A tryptophan on a helix, with a glutamate and several arginines nearby, was the most distinctive residue of this site on a PAS domain S-box-containing protein from Rhodothermus. The binder was an antibody Fv. Every structure and outcome here reflects a computational prediction of the interface, and none was measured in a lab.

Target sequence: MRPLSALCSEPVSLVVDREGVIRSVSPGHMGWLRAGRHRLLGHPWWELIHPNDRQQVVQRVRSMQRGQEKPEGWRVRVRSGSGTWRWIQMTAKRQPGGFIRLSLNQMNVAG

Starting design: VH: EVQLVQSGAEVKKPGSSVKVSCKASGYSLQFSIMHWVRQAPGQGLEWIGYIIAVLDYTKYAQKFQGRVTLTSDKSTSTAYMELSSLRSEDTAVYYCARGGPYPSGLAVWGQGTTVTVSS VL: DIQMTQSPSSLSASVGDRVTITCRASEHISSFLSWYQQKPGKVPKLLIYNAKYLVEGVPSRFSGSGSGTDFTLTISSLQPEDVATYYCQHSYKTPATFGQGTRLEIK

Predicted complex (target, then binder):
């Protein structure tokens, strides 16, 4: 049984294809995202990302797809369910067939 | 609001080329997937291809390979479709379209550009 | 390429009738299917995304169902303004092909 705080911070996992289109979204509670799973499927993953963070994070994922970047986490802003931007720790891992798994972990509140 | 405004109607001769523009407002062209679709008179919708500007990536239906080129210009927020070696069966209304706010559907359409190919 | 076959190609129905249009994909496309309405002289309008989810502002008499290869658009009670051609389209992979269309008319 998960504690209530863990449910609020449960990570979101997206599987995206080579064109960046979201093909799978992890099950579970999605309350901090803008929309439920059905609104994410078929969408380019970078549209979740704050416009000012998009170029950098897309370049990092592309570098990892080409084997040029170490798989480190990085901080990006993601649109929340309330429509506000939230800092998220994102990591990426290559999958078979040129797919990428993106993990979006809610960061602890500073302090 | 998100809008797509296309260039005006064109009349072309067989063997020539046409370049249709699609100006986007209310969102970033760089980070969108822009689709092109056509509809010949009295016919159904036919997917031509798409461009993903941030990935510098295009994909075309096989029928159009070698004749179509999709490009975009970030500075003017404009996408382009160029179709070469025109034939009479290319007479159609050409649309640009994109998703959002609905991820798997083409929710925003340009008004269409009529291209007529006749001698 | 995935082919999308709509059935029927055309139909006539009376106001108030329940109307059903089907779309069959030649390969499994999960739920990556959209439905469009196109009235004469107008641009296509997205009605349904991801097989069954209604676009905001579309009347609730429209609904979609299905997954895999067989999909259905239903109009629970046909209205005069629903006269249009309806298209399905998959977005499972490229090319993102459309069905051939279903022309709906009022008797």
């Amino acid at each position: 049984m998960r504690p209530l705080s863990a449910l609020c911070s449960e990570p979101v996992s997206l599987v995206v294809d080579r064109e960046g289109v979201i093909r799978s979204v992890s099950p579970g509670h999605m309350g901090w995202l803008r929309a439920g799973r059905h609104r994410l499927l078929g969408h380019p993953w970078w549209e979740l990302i704050h416009p000012n963070d998009r170029q950098q994070v897309v370049q990092r994922v592309r570098s990892m797809q080409r084997g040029q970047e170490k798989p480190e986490g990085w901080r990006v802003r993601v649109r929340s369910g309330s429509g506000t931007w939230r800092w998220i720790q994102m990591t990426a891992k290559r999958q078979p067939g040129g797919f990428i798994r993106l993990s979006l972990n809610q960061m602890n509140v500073a302090g | 609001e998100v809008q797509l405004v296309q260039s005006g109607a064109e009349v072309k001769k067989p063997g020539s080329s046409v370049k249709v523009s699609c100006k986007a407002s209310g969102y970033s062209l760089q980070f969108s997937i822009m689709h092109w679709v056509r509809q010949a008179p009295g016919q159904g919708l036919e997917w031509i291809g798409y461009i993903i500007a941030v990935l510098d990536y295009t994909k075309y239906a096989q029928k159009f390979q070698g004749r179509v080129t999709l490009t975009s210009d970030k500075s003017t927020s404009t996408a382009y479709m160029e179709l070469s070696s025109l034939r009479s069966e290319d007479t159609a209304v050409y649309y640009c379209a994109r998703g959002g706010p609905y991820p798997s559907g083409l929710a925003v359409w340009g008004q269409g550009t009529t291209v007529t190919v006749s001698s | 390429d995935i082919q999308m076959t709509q059935s029927p190609s055309s139909l006539s129905a009376s106001v108030g009738d329940r109307v059903t249009i089907t779309c069959r994909a030649s390969e499994h496309i999960s739920s990556f299917l959209s439905w469009y309405q196109q009235k004469p002289g107008k641009v296509p309008k997205l009605l349904i995304y991801n097989a069954k989810y209604l676009v905001e502002g579309v009347p609730s008499r429209f609904s979609g169902s299905g997954s895999g290869t067989d999909f259905t658009l239903t109009i629970s009670s046909l209205q005069p303004e629903d006269v249009a051609t309806y298209y399905c389209q998959h977005s499972y992979k490229t090319p993102a092909t459309f069905g051939q269309g279903t022309r709906l008319e009022i008797k």

Binder residues carry H: (heavy chain) or L: (light chain), and target residues have no prefix. Numbering is sequential along each chain.

At the start, heavy-chain residues from CDR-H1 and CDR-H2 surrounded Trp46, with CDR-H2 also covering Glu19. CDR-H3 lay along Arg39 to His43, and the light chain met Arg23, His38, Leu41 and Gly42.

## Trial 1

H:Ile52 to Glu, together with H:Ser104 to Leu, was predicted to bind far worse than the starting design. H:Ile52 had rested against Glu19 and Trp46, while H:Ser104 only grazed Leu41 and Gly42. No reliable pose emerged. Repulsion from Glu19 was plausible, but neither substitution could be blamed alone.

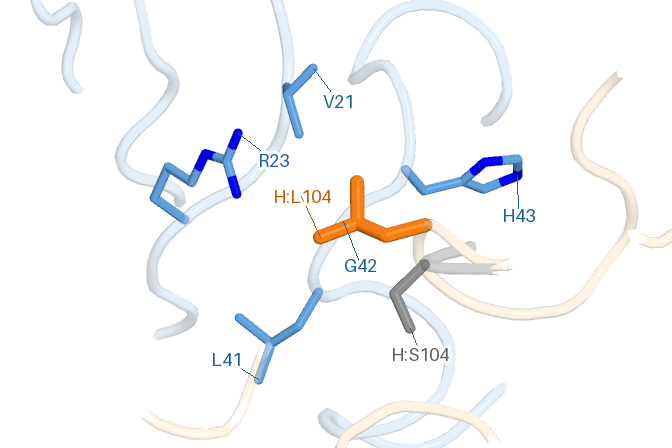
H:Ser104 to Leu, laid onto the earlier pose near Val21, Arg23, Leu41, Gly42 and His43, with the old side chain gray, the new orange and target residues blue. Throughout, dashed lines are the polar contacts of just the one model drawn; the text follows the consensus of the predictions, so the two can differ.

## Trial 2

H:Ser104 to Glu was inferior by the score. The glutamate contacted Gly42 and His43, with a backbone hydrogen bond to the latter. H:Pro101 reached Glu47 and H:Tyr102 reached Arg39, but H:Pro103 lost Arg39 and His43. Accommodating the longer side chain may have cost the loop more than it gained.

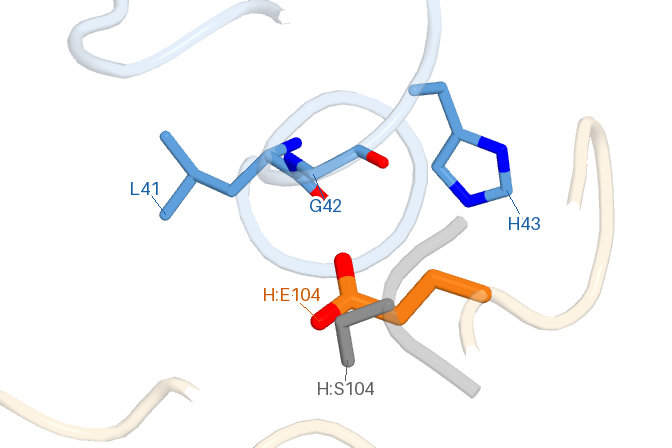
H:Ser104 to Glu, beside Leu41, Gly42 and His43.

## Trial 3

Changing H:Ser104 to Tyr was predicted to destabilize the complex. The ring settled against Gly42, but two hydrogen bonds disappeared, from L:Asn50 to the Leu41 backbone and from the L:Ser91 backbone to Arg23. Bulk here seemed to disturb the neighboring light chain.

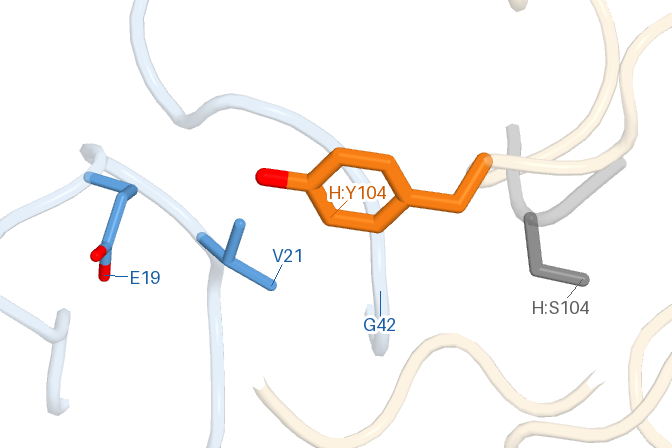
H:Ser104 to Tyr near Glu19, Val21 and Gly42, with the old binder laid onto the new pose.

## Trial 4

With L:Tyr53 to Met, the design was predicted to bind worse. Methionine kept the contact with His38, while H:Pro103 lost Arg39. A flat ring may have suited the histidine better than a flexible chain did.

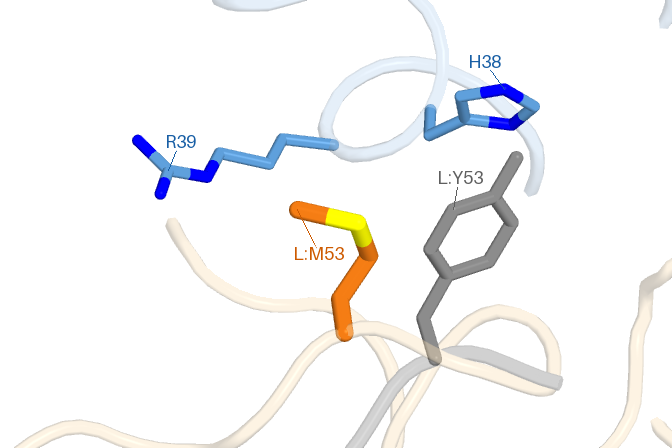
L:Tyr53 to Met, with His38 and Arg39.

## Trial 5

L:Tyr53 to Arg was far inferior by the score. Tyrosine had leaned on His38, and the variant could not be placed with confidence. Besides removing the ring, arginine may have brought positive charge too near Arg39.

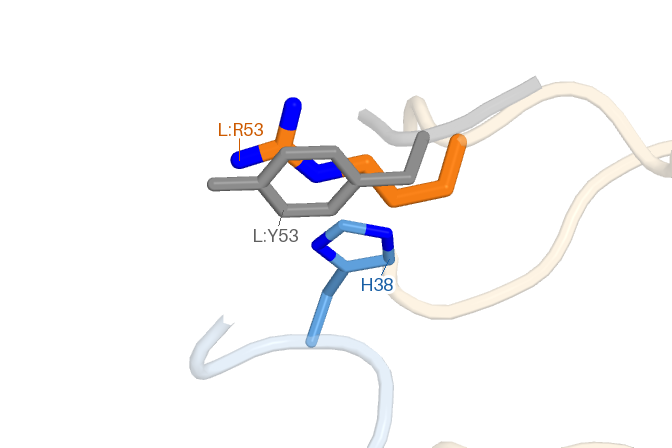
L:Tyr53 to Arg, beside His38.

## Trial 6

Pairing H:Ile52 to Met with L:Tyr92 to Gln was predicted to destabilize the complex greatly. The isoleucine had contacted Glu19 and Trp46, and the L:Tyr92 backbone had hydrogen-bonded to Arg23. The new pose was uncertain, and the two effects could not be separated.

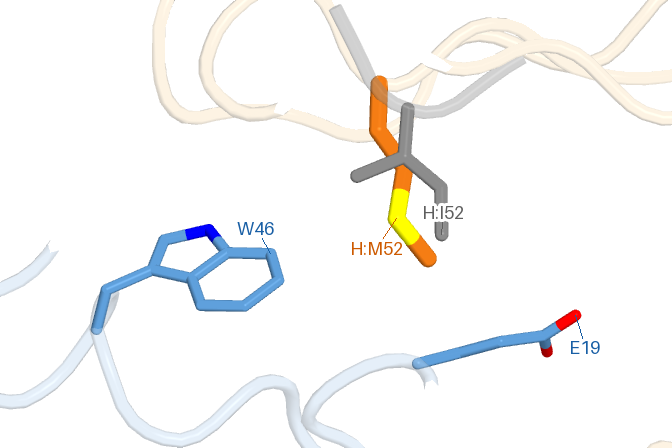
H:Ile52 to Met, with Glu19 and Trp46.

## Trial 7

L:Phe32 to Tyr was predicted to bind far worse. Phenylalanine had nestled against Arg23, Leu41 and Gly42, and a single added hydroxyl left no dependable pose. The ring's tip probably lacked room or a partner for a polar group.

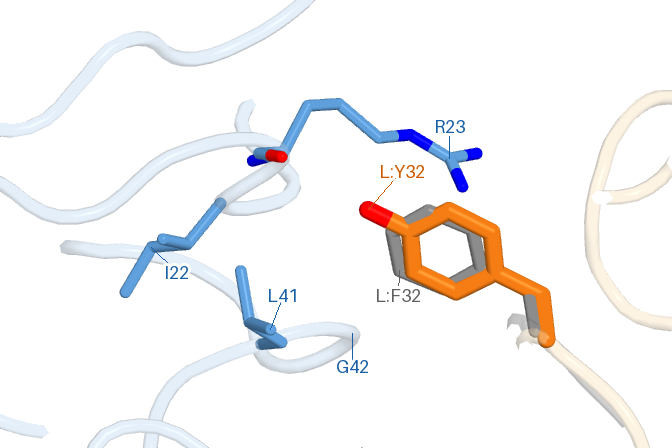
L:Phe32 to Tyr, among Ile22, Arg23, Leu41 and Gly42.

## Trial 8

Substituting H:Val54 to Trp gave a design far inferior by the score. Valine had touched Trp46 and Val58 while its backbone hydrogen-bonded to Arg62. The indole was likely too large to fit against these helices, though no trustworthy pose confirmed this.

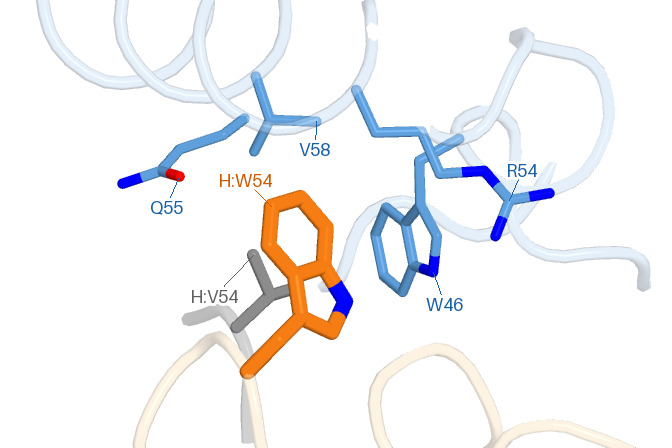
H:Val54 to Trp, near Trp46, Arg54, Gln55 and Val58.

## Trial 9

L:Phe32 to Glu was predicted to destabilize the complex severely. Arg23 offered a possible salt bridge, yet the variant found no convincing pose. Together with the tyrosine result, this suggested that the patch at Leu41 and Gly42 preferred a nonpolar partner.

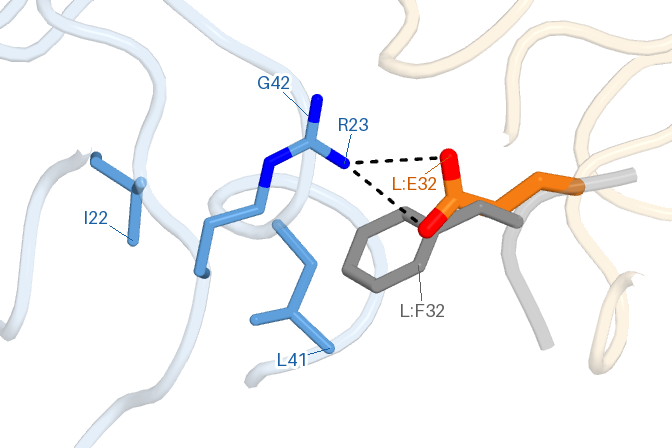
L:Phe32 to Glu, among Ile22, Arg23, Leu41 and Gly42.

## Trial 10

The combination of H:Arg98 to Glu and H:Ser104 to Met was inferior by the score. H:Arg98 had formed a salt bridge with Glu47, so the reversal may have set two acids against each other. Methionine also added bulk near Gly42, and the uncertain pose left the cause unresolved.

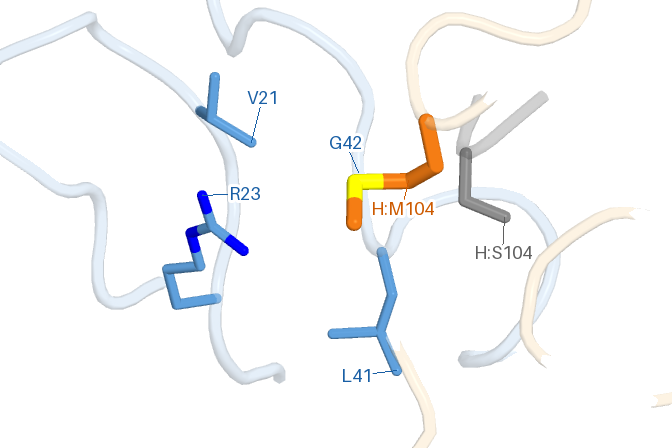
H:Ser104 to Met, near Val21, Arg23, Leu41 and Gly42.

## Trial 11

After H:Phe31 to Glu, predicted binding was far worse. Phenylalanine had lain against Trp46, Arg54 and Gln55, with a backbone hydrogen bond to Trp46. The variant had no reliable placement, presumably because a carboxylate could not replace that broad aromatic surface.

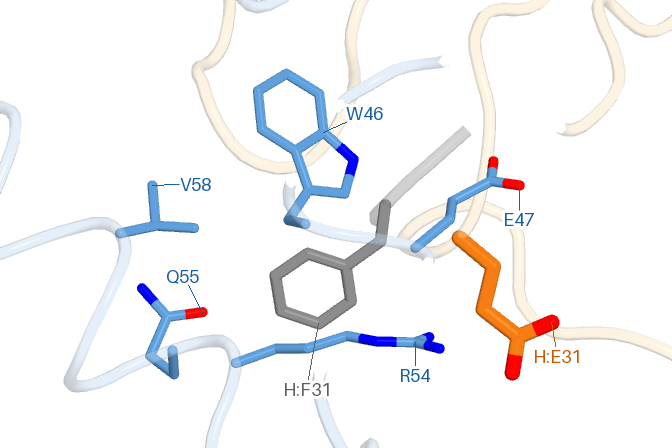
H:Phe31 to Glu, laid onto the earlier pose near Trp46, Glu47, Arg54, Gln55 and Val58.

## Trial 12

H:Ile52 to Gly was far inferior by the score. It removed the side chain that had spanned Glu19 and Trp46, and the pose became uncertain. A cavity or a looser CDR-H2 could have been responsible.

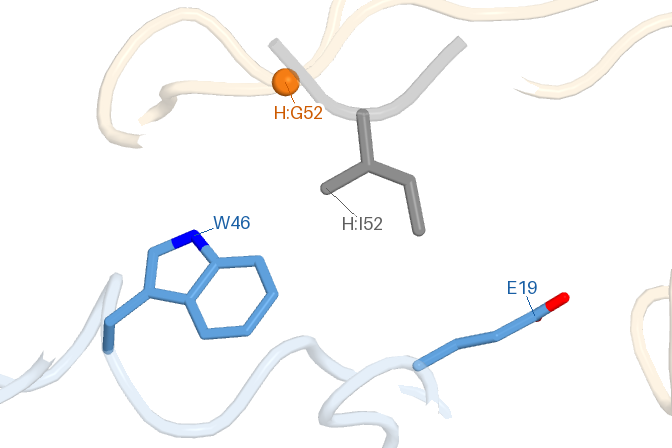
H:Ile52 to Gly, with Glu19 and Trp46.

## Trial 13

H:Ser104 to Ala was predicted to bind better, and the variant replaced the starting design as the current lead. Where serine had merely brushed Leu41 and Gly42, alanine sat against Gly42. A methyl group apparently fitted this stretch of backbone without crowding it or burying a hydroxyl.

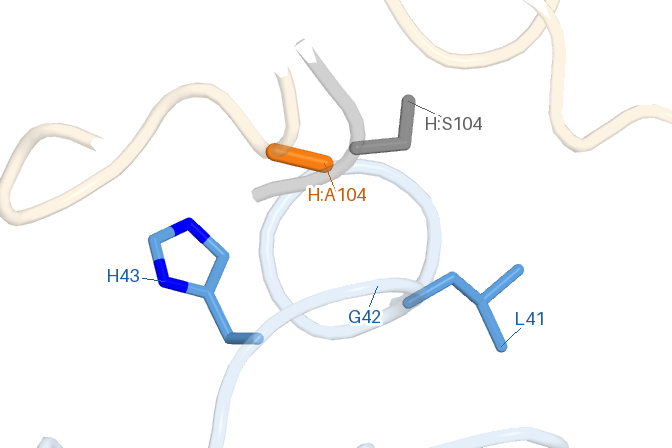
H:Ser104 to Ala, beside Leu41, Gly42 and His43.

## Trial 14

H:Lys59 to Tyr with L:Tyr53 to Ser was inferior to the current lead by the score. Neither residue at H:59 made steady contact with the target. Serine only skimmed His38, and H:Tyr57 lost its hydrogen bond to Glu19. The reduced His38 contact was a plausible cause, but was not tested separately.

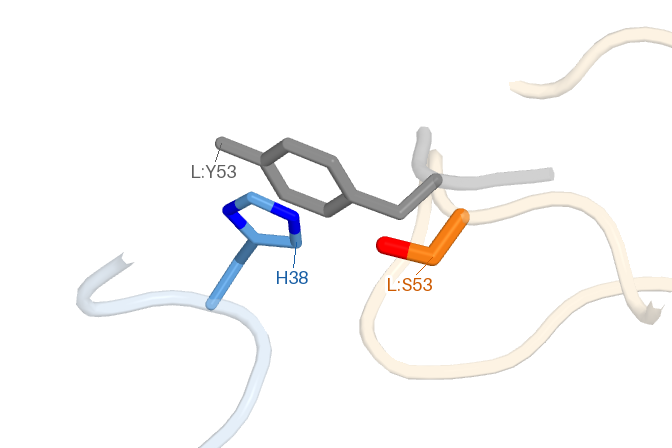
L:Tyr53 to Ser, beside His38.

## Trial 15

Changing H:Tyr102 to Gly was predicted to stabilize the complex, and it joined H:Ala104 in the current lead. Tyrosine had made only glancing contact with Arg39, His43, Arg79 and Ser80. Glycine formed a backbone hydrogen bond to His43, perhaps because its flexibility let the loop turn toward the target.

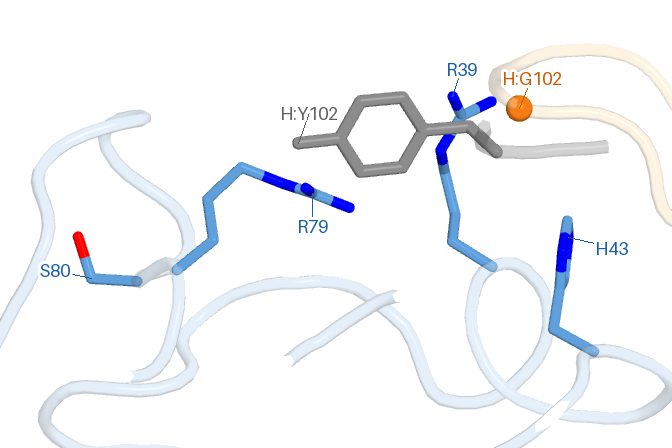
H:Tyr102 to Gly, near Arg39, His43, Arg79 and Ser80.

## Trial 16

H:Tyr57 to Ile with H:Gly99 to Leu was superior to the current lead by the score, and both were kept. Isoleucine still contacted Glu19, although the hydrogen bonds to it from H:Tyr57 and H:Tyr50 were lost. Leucine reached His43, where glycine had made no steady contact. The added packing may have outweighed those losses, but neither substitution was isolated.

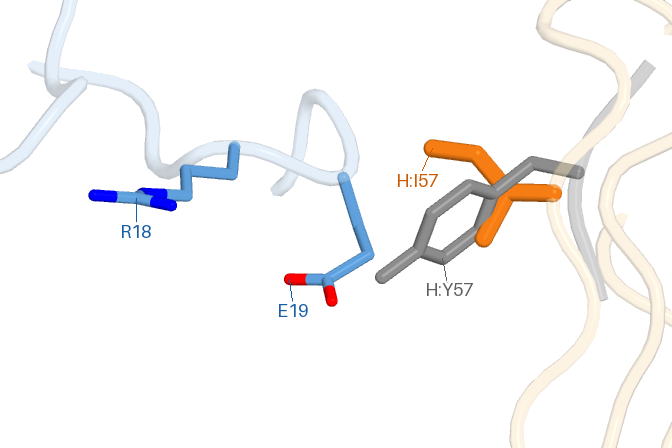
H:Tyr57 to Ile, with Arg18 and Glu19.

## The final design

The best design carried H:Tyr57 to Ile, H:Gly99 to Leu, H:Tyr102 to Gly and H:Ser104 to Ala. It was predicted to bind far better than the start, with a confidently modelled interface.

Final sequence: VH: EVQLVQSGAEVKKPGSSVKVSCKASGYSLQFSIMHWVRQAPGQGLEWIGYIIAVLDITKYAQKFQGRVTLTSDKSTSTAYMELSSLRSEDTAVYYCARLGPGPAGLAVWGQGTTVTVSS VL: DIQMTQSPSSLSASVGDRVTITCRASEHISSFLSWYQQKPGKVPKLLIYNAKYLVEGVPSRFSGSGSGTDFTLTISSLQPEDVATYYCQHSYKTPATFGQGTRLEIK

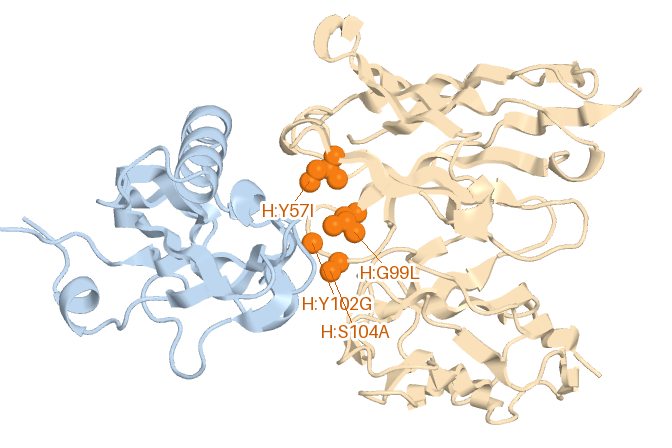
The final complex, with the target pale blue, the binder pale orange and side chains that differ from the start as orange spheres.

## What the target wanted

The predictions favored a fitted hydrophobic rim around Trp46: aromatic H:Phe31 and aliphatic H:Ile52 and H:Val54, alongside the untested H:Leu55. On the light chain, they favored a plain phenyl ring at L:32 against Arg23, Leu41 and Gly42, and tyrosine at L:53 against His38. Hydrogen bonds from L:Asn50, L:Ser91 and L:Tyr92 completed that side.

Along Gly42 and His43, they favored small residues, alanine at H:104 and glycine at H:102. Leucine at H:99 was supported only jointly with isoleucine at H:57.

The changes to avoid were bulk at H:54 or H:104, loss of the H:52 side chain or the L:53 ring, a hydroxyl on the L:32 ring, and an acid in place of either H:Phe31 or L:Phe32, even with a target arginine close by.